Design review: an 88-residue minibinder against a MerR-family DNA-binding domain protein

The target was the transcription regulator MerR DNA binding domain-containing protein from Micromonosporaceae; the chain used may be one domain of it. All structures and outcomes here come from computer prediction; no binding was measured in the laboratory.

Target sequence: MTRRRVGEKIGRVSVAVDGDEWVAVRPEDFARLEACRRQVGASAARATRLEHEVRQARARLARIEAILAQAGPADCVCERLTAALRVSGAAPAVRSRRRS

Starting design: SKVEEIVKEIAEKFGGKPYERKIKLKPGFSKEMAEKILKTLEKLMDEMQKEFNEKMKDDGVIALFEALPPEEDGQYFQILLLFVRRNN

Predicted complex (target, then binder):
Amino acid sequence: MTRRRVGEKIGRVSVAVDGDEWVAVRPEDFARLEACRRQVGASAARATRLEHEVRQARARLARIEAILAQAGPADCVCERLTAALRVSGAAPAVRSRRRS
Amino acid sequence: SKVEEIVKEIAEKFGGKPYERKIKLKPGFSKEMAEKILKTLEKLMDEMQKEFNEKMKDDGVIALFEALPPEEDGQYFQILLLFVRRNN
Repeated sequence: MTRRRVGEKIGRVSVAVDGDEWVAVRPEDFARLEACRRQVGASAARATRLEHEVRQARARLARIEAILAQAGPADCVCERLTAALRVSGAAPAVRSRRRS
Repeated sequence: SKVEEIVKEIAEKFGGKPYERKIKLKPGFSKEMAEKILKTLEKLMDEMQKEFNEKMKDDGVIALFEALPPEEDGQYFQILLLFVRRNN
């Protein structure tokens, strides 16, 4: 066996992703997930947690997107983006404490 | 229902195509400002990724968050959100 495997390693090794996974859910894993959804119970509890975290991540992305789409060159975009990552409790009170 | 939607979405996105948002800046940003914004986005994506992966590490889900400059136009930032299931 000289070098790279046929097709297998070429697809993986070409991505220098440091998260060590593009490892996506394969079609067979997806089919297993589909089958499991008919058996709710404990799976539903884990999925609810995942749904919650995905929703929160998407809400933060949507906030970032809104700032980028609406901002002009005169705005403090980087500061607004950084503030958007903080919890919503970082409203005007936090802002009024900041000295620019 | 909601479980199915989330699982399906994760599987489809990771099976071949990342979840992607293209965001166009209004005109008038300099290259320096756009680069600063990109660096800020990269930091924010890294922080969101770390936070998500810490919360979900025992649930077999890992997310990658990436902010990329536009490949050709120079007019858009691309924000990629990838959800990856760790296969145990």

The starting design laid its second helix along two target helices, with I37, T40, L41, L44 and M48 over a mostly greasy strip that included V77, L81 and L85. Binder F29, in the loop before that helix, sat against the target turn A71, G72 and P73. Charged pairs framed the contact: binder R21 with target E65, E51 with R60, K55 with E53, and D59 with R49. Binder F52 and M56 covered target E53 and its neighbors, while strands 2 and 3 added a few more greasy contacts. Each variant below was built on the current lead, meaning the best design up to that point.

1. The first variant combined two swaps, M to Q at position 33 and F to L at position 65. It was a better predicted binder than the start, so both swaps were carried forward. M33, on helix 2, had rested on target P73; Q33 instead hydrogen-bonded to the backbone of P73. On strand 2, F65 had touched A57, and L65 moved to L61. A polar side chain probably suited the exposed backbone at P73, though the two effects cannot be separated.

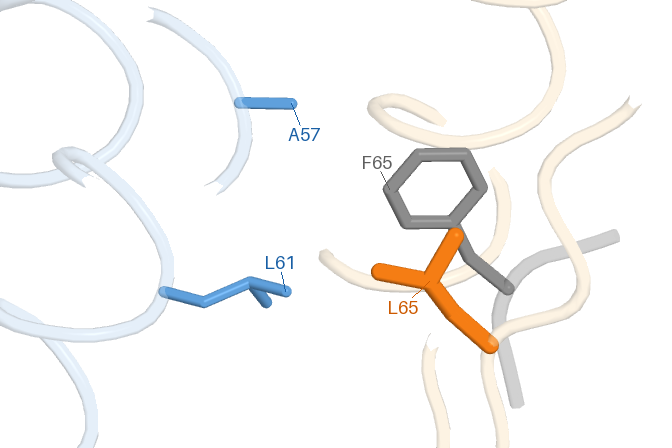
Close-up of F65L, with the old side chain gray, the new one orange, and target residues A57 and L61 blue. Here and below, any dashes link polar atoms that lie close in one sampled model; the text counts only contacts that most of the models share.

2. Next came T to H at position 40, K to R at 55, F to R at 77 and Q to F at 78. Together they were predicted to be advantageous, and all four joined the current lead. On helix 2, H40 kept T40's contacts with target C78 and L81 and added hydrogen bonds to the C78 backbone and to T82. R55 kept the salt bridge with E53, although it also lay near the like-charged R60. Neither strand 3 swap made a steady contact. The added polar contacts of H40 may have helped, but the binder also shifted.

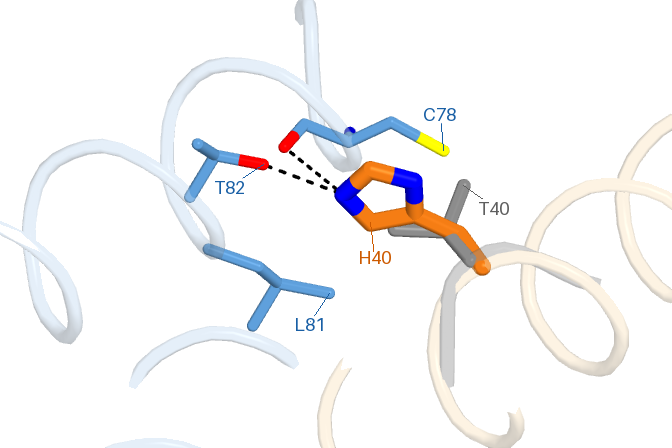
Close-up of T40H beside target residues C78, L81 and T82.

3. This variant carried F to V at position 29, L to Y at 44 and F to K at 52. It was expected to be a much weaker binder, and the current lead stayed. In the lead, F29 filled the turn at A71 to P73 and reached V77, L44 lay on L81 and L85, and F52 covered E53 and V54. The model could not place the new complex reliably, so its contacts cannot be read. Loss of greasy surface at 29 and 52 is a plausible cause, but no single swap can be blamed.

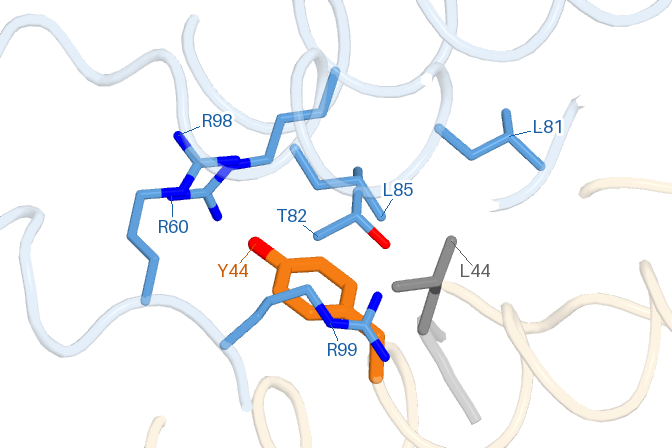
Close-up of L44Y, with target residues R60, L81, T82, L85, R98 and R99 drawn.

4. R to K at position 21 and F to L at position 29 were tried together. The pair was predicted to be severely damaging and was dropped. On strand 1, K21 kept the salt bridge with target E65 but lost R21's contact with L61. In the loop, L29 kept only a faint touch on G72, where F29 had covered A71, G72, P73 and V77. The smaller, non-aromatic side chain probably filled this turn less well, though the K21 swap may have contributed.

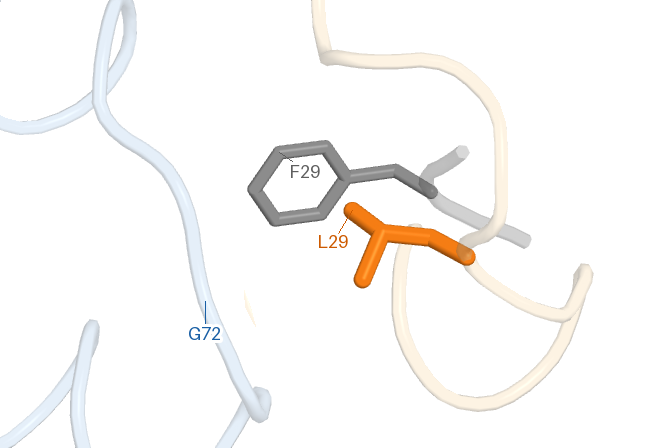
Close-up of F29L near target residue G72, with the old binder laid onto the new pose.

5. The swaps here were F to I at position 52 and L to Y at position 82. The variant was predicted to bind about as well as the current lead, which was retained. On helix 2, I52 made only slight contact with E53 and A57, less than F52 had made with E53 and V54. On strand 3, Y82 gained contacts with F30 and V54, and its backbone hydrogen-bonded to that of V25. Gains at 82 may have offset losses at 52.

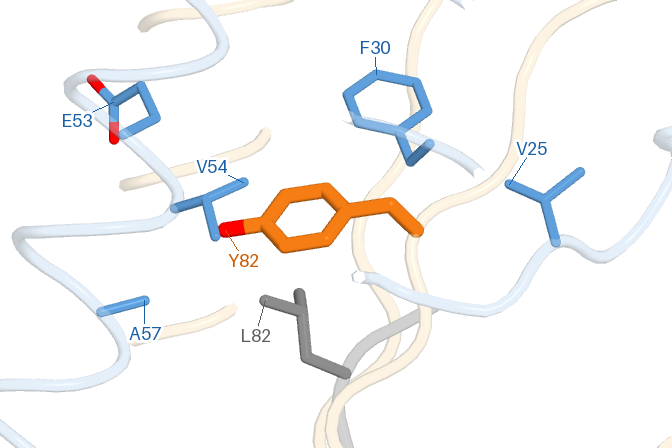
Close-up of L82Y among target residues V25, F30, E53, V54 and A57, with the old binder laid onto the new pose.

6. Three helix 2 swaps followed: M to L at position 48, E to L at 51 and M to F at 56. The result was a poorer predicted binder, and none was kept. L48 moved from target R60 to A57. E51 had formed a salt bridge with R60, while L51 touched nothing steadily. F56 held L50 and E53 and added R49. Losing the charge pairing at R60 is a likely contributor, but the swaps were not tested apart.

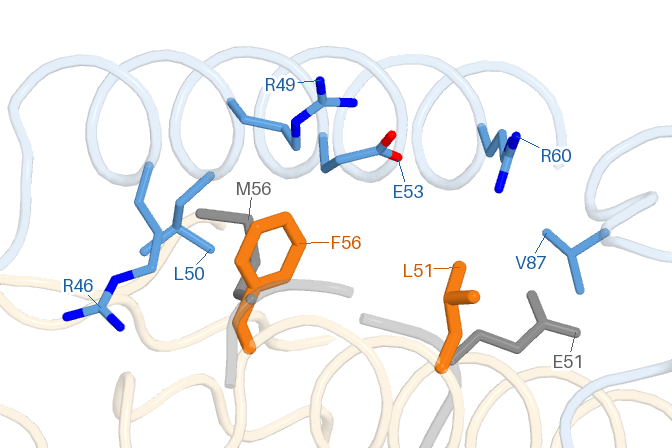
Close-up of M56F and E51L, with target residues R46, R49, L50, E53, R60 and V87 drawn and the old binder laid onto the new pose.

7. This variant joined K to H at position 22, F to Y at 52, D to W at 59 and V to M at 61. It was expected to hurt binding, so the current lead held. H22 touched E65 as lightly as K22 had. Y52 kept E53 but traded V54 for L50, and M61 moved from L50 to A57. In the loop after helix 2, D59 had paired with R49 and rested on R46; W59 sat on L50 instead. Removing a negative charge from this arginine-rich patch probably cost something, even though neighboring D58 picked up a salt bridge with R46.

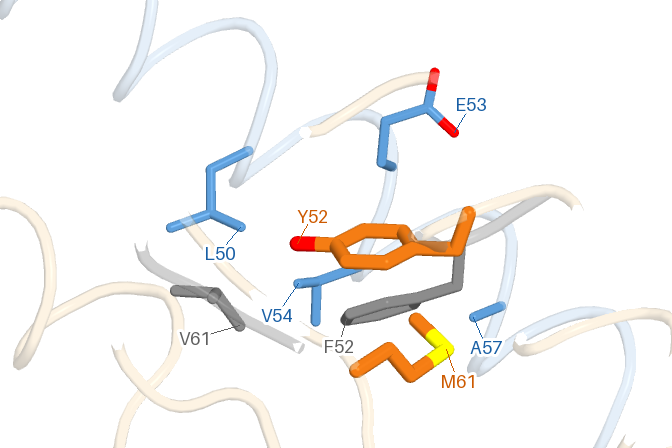
Close-up of F52Y and V61M near target residues L50, E53, V54 and A57.

8. M to L at position 45, M to L at 56 and P to L at 69 were combined. This was a better predicted binder, and all three swaps entered the current lead. On helix 2, L45 had a lighter contact with L61 than M45, also brushing I64, while L56 kept M56's hold on L50 and E53. On strand 2, P69 had touched nothing, whereas L69 reached target W22. That new greasy contact may have helped, but the binder also shifted and the credit remains shared.

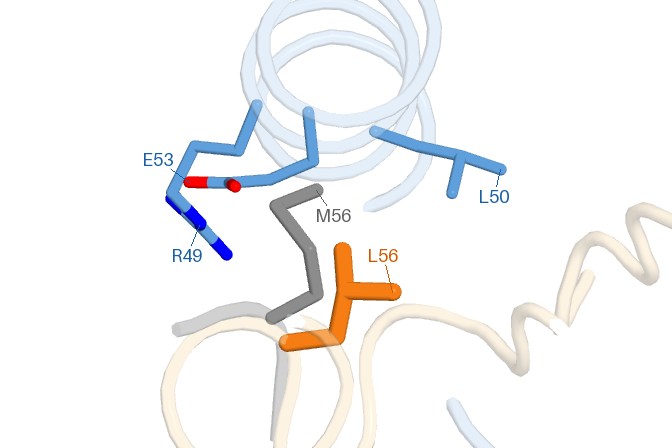
Close-up of M56L at target residues R49, L50 and E53, with the old binder laid onto the new pose.

9. P to V at position 27, F to Y at 29 and K to H at 39 were then tested. The variant was predicted to be damaging and was set aside. In the loop, V27 lost a slight touch on P73, and Y29 lost all of F29's steady contacts with A71, G72, P73 and V77. H39, like K39, had none. The polar hydroxyl on Y29 may have suited this greasy pocket poorly, although position 27 changed as well.

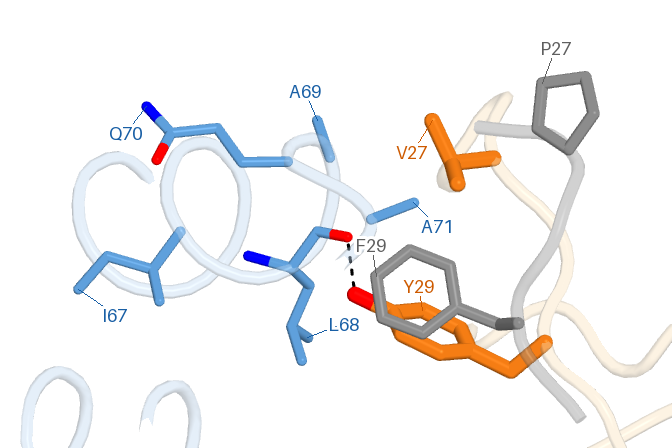
Close-up of F29Y and P27V, with target residues I67, L68, A69, Q70 and A71 drawn and the old binder laid onto the new pose.

10. Here G to S at position 28 was paired with L to F at position 65, restoring the starting residue there. The combination was expected to be a far weaker binder, and neither swap was adopted. S28 made firmer contact with P73 than G28 had. On strand 2, F65 touched A57, where L65 had touched V25. The bulkier ring may have disturbed the fit, since H40 and L41 both lost contact with L81, but S28 could also be responsible.

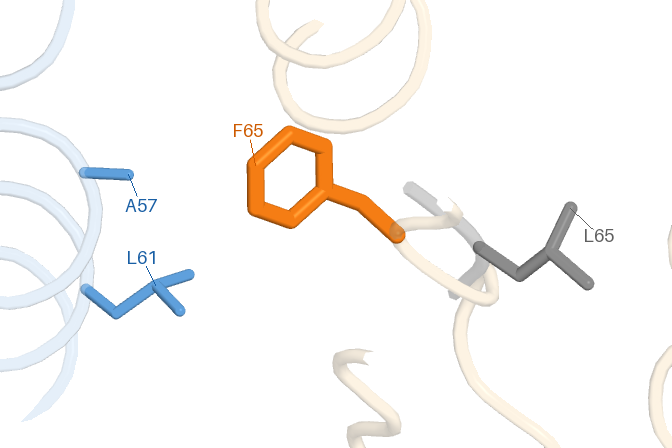
Close-up of L65F near target residues A57 and L61, with the old binder laid onto the new pose.

11. Four swaps came together: V to A at position 3, I to K at 6, L to M at 56 and D to K at 58. They were tolerated in the prediction, with no clear change, and the current lead stayed. On helix 1, A3 lost V3's contact with W22, while position 6 was idle before and after. M56 kept L50 and E53 and added R49. K58 lost D58's faint touch on R46. The small losses were apparently affordable or offset by M56.

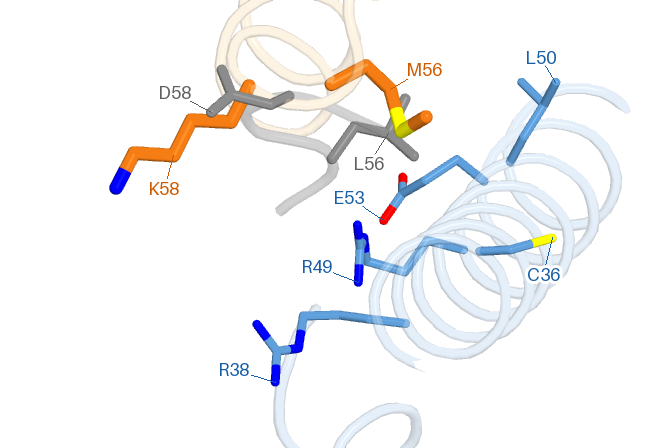
Close-up of L56M and D58K, with target residues C36, R38, R49, L50 and E53 drawn.

12. The next set was K to E at position 13, D to E at 46 and L to M at 56. Its predicted binding was level with the current lead, which was not replaced. On helix 1, E13 rested on F30 but lay near the like-charged E34, which K13 had lightly touched. E46, on helix 2, lost a faint contact with R12. M56 again held L50 and E53 and reached R49. Gains and losses probably balanced.

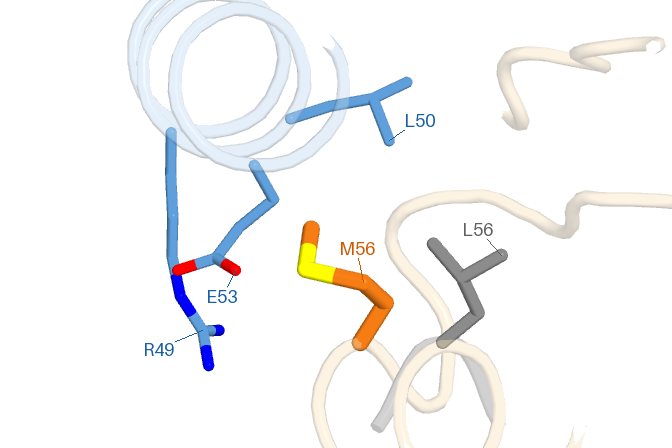
Close-up of L56M at target residues R49, L50 and E53.

13. Y to E at position 19, M to L at 48 and R to A at 86 were swapped. This variant was predicted to be neither better nor worse in any clear way, and the lead was unchanged. On strand 1, Y19 had lain on R58 and L61; E19 formed a salt bridge with R58 instead. L48 kept M48's contacts with R60 and L85. On strand 3, A86 retained only a light touch on L50. The new charge pairing may have compensated for the lost surface.

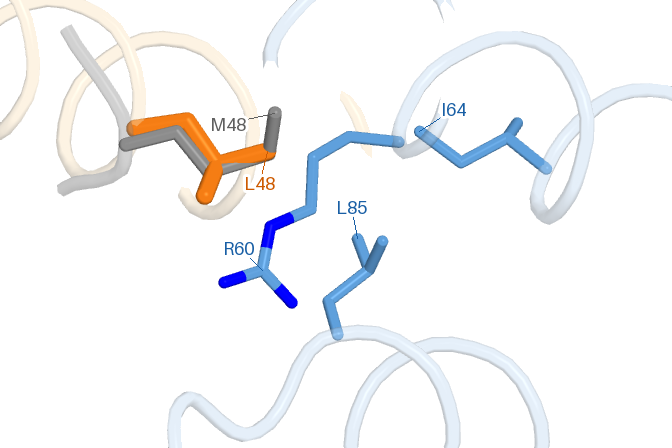
Close-up of M48L near target residues R60, I64 and L85.

14. This variant held E to R at position 9, L to F at 25, Q to N at 33 and E to K at 66. It was a much poorer predicted binder, and the current lead remained. F25 still lay on L68, N33 still hydrogen-bonded to the P73 backbone, and positions 9 and 66 had no steady contact either way. F29 lost V77, and I62 lost E53 and V54. These direct contacts do not explain so large a drop, or which swap caused it.

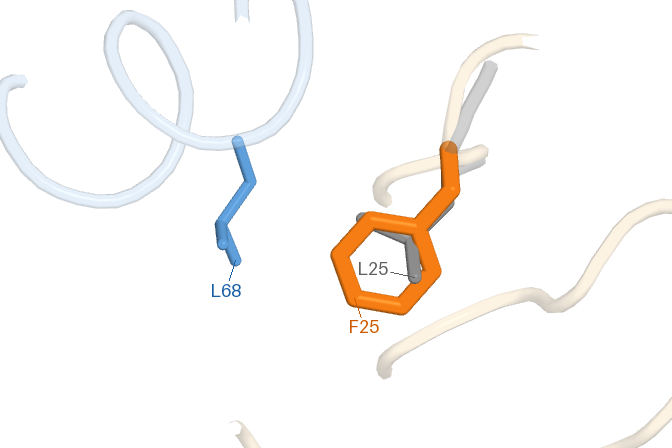
Close-up of L25F against target residue L68.

15. K to T at position 13, G to E at 28 and V to K at 84 were introduced together. The set was predicted to be strongly damaging and was rejected. T13 lost K13's slight touch on E34, and E28 leaned on P73 more firmly than G28. On strand 3, V84 had sat on L50 and V54, while K84 reached neither. Putting a charge in place of a greasy side chain there is a reasonable suspect, but the other swaps cloud the case.

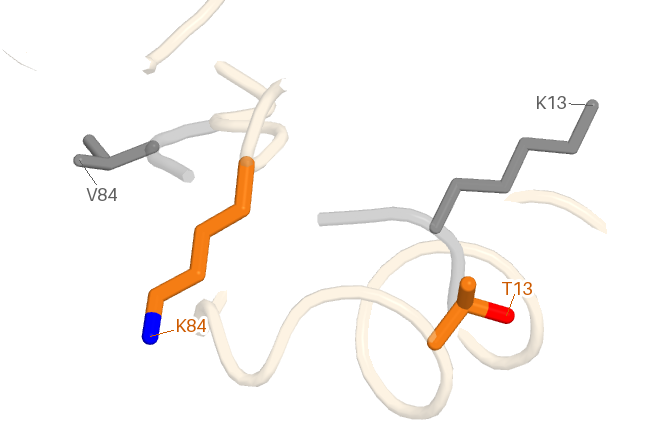
Close-up of V84K and K13T, with the old binder laid onto the new pose and no target residue near enough to be drawn.

16. Two helix 1 swaps, E to Q at position 9 and I to L at position 10, were made. The variant was expected to bind about equally well, so the current lead was kept. Position 9 had no steady contact before or after, and L10 lost only I10's light touch on R26. With so little contact at either position, a small effect is unsurprising.

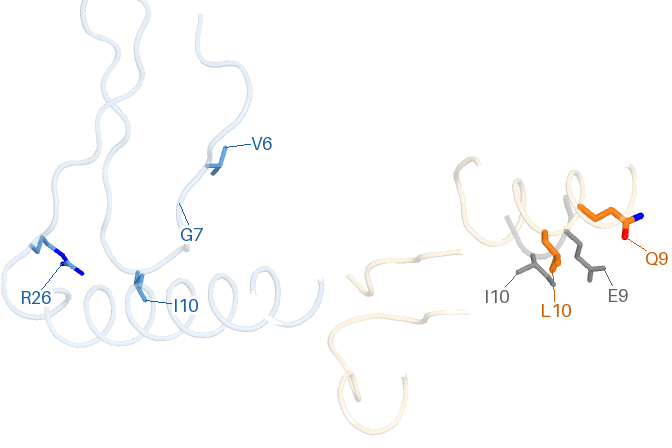
Close-up of I10L and E9Q, with target residues V6, G7, I10 and R26 drawn.

17. H to T at position 40, L to M at 56, P to E at 70 and N to Q at 88 were combined. They were predicted to be tolerated, without displacing the current lead. T40 kept C78 but lost H40's contact with L81 and its hydrogen bonds to T82 and the C78 backbone. M56 held L50 and E53 as L56 had. E70 touched nothing, and Q88 lost faint contacts with R38, S43 and R46. The polar contacts of H40 therefore seem helpful at most, not essential, unless another swap compensated.

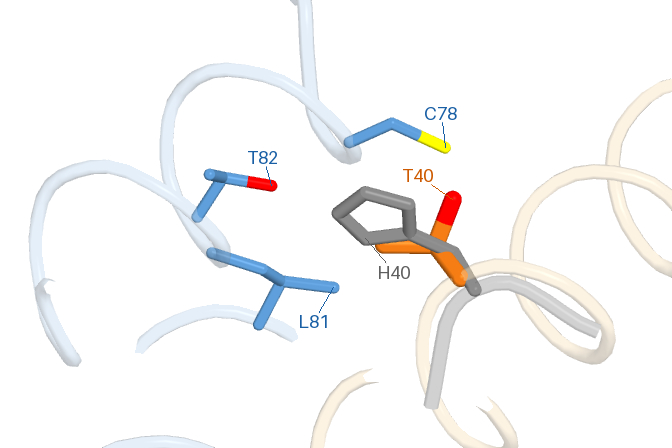
Close-up of H40T at target residues C78, L81 and T82.

The overall best was the lead set by variant 8, predicted to be a far stronger binder than the start. It carried Q33, H40, L45, R55, L56, L65, L69, R77 and F78.

Final design: SKVEEIVKEIAEKFGGKPYERKIKLKPGFSKEQAEKILKHLEKLLDEMQKEFNERLKDDGVIALLEALLPEEDGQYRFILLLFVRRNN

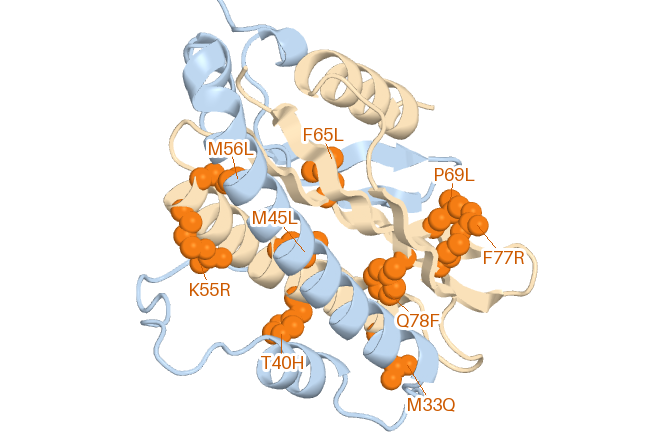
The whole final complex, with the target pale blue, the binder pale orange, and side chains that differ from the start shown as orange spheres.

What this target wants from a binder, as far as the predictions show, is a greasy helix 2 with charges placed at its edges. They favor keeping I37, L41 and L44 over target V77, L81 and L85, with leucine or methionine at 48 and 56; those two residues looked interchangeable at 56. Phenylalanine at 29 is the strongest loop preference: V, L and Y there all appeared in losing variants, though always with other swaps. At 52, F is the safer choice, since K and Y came with losses, while I was tolerated alongside Y82.

Around the edges, the predictions favor matching charge: R21 to target E65, E51 to R60, R55 to E53, and D59 to R49. Q33 suits the P73 backbone, and H40 is a reasonable but optional polar contact. Leucine at 65 looks preferable to phenylalanine, and L69 offers a greasy contact with W22, but neither was tested alone. It seems wise to avoid a charge at 84, loss of the acids at 51 and 59, and changes to G28, whose two replacements both came in badly losing sets. Helix 1 positions 3, 6 and 10 appear more forgiving and offer room for other changes.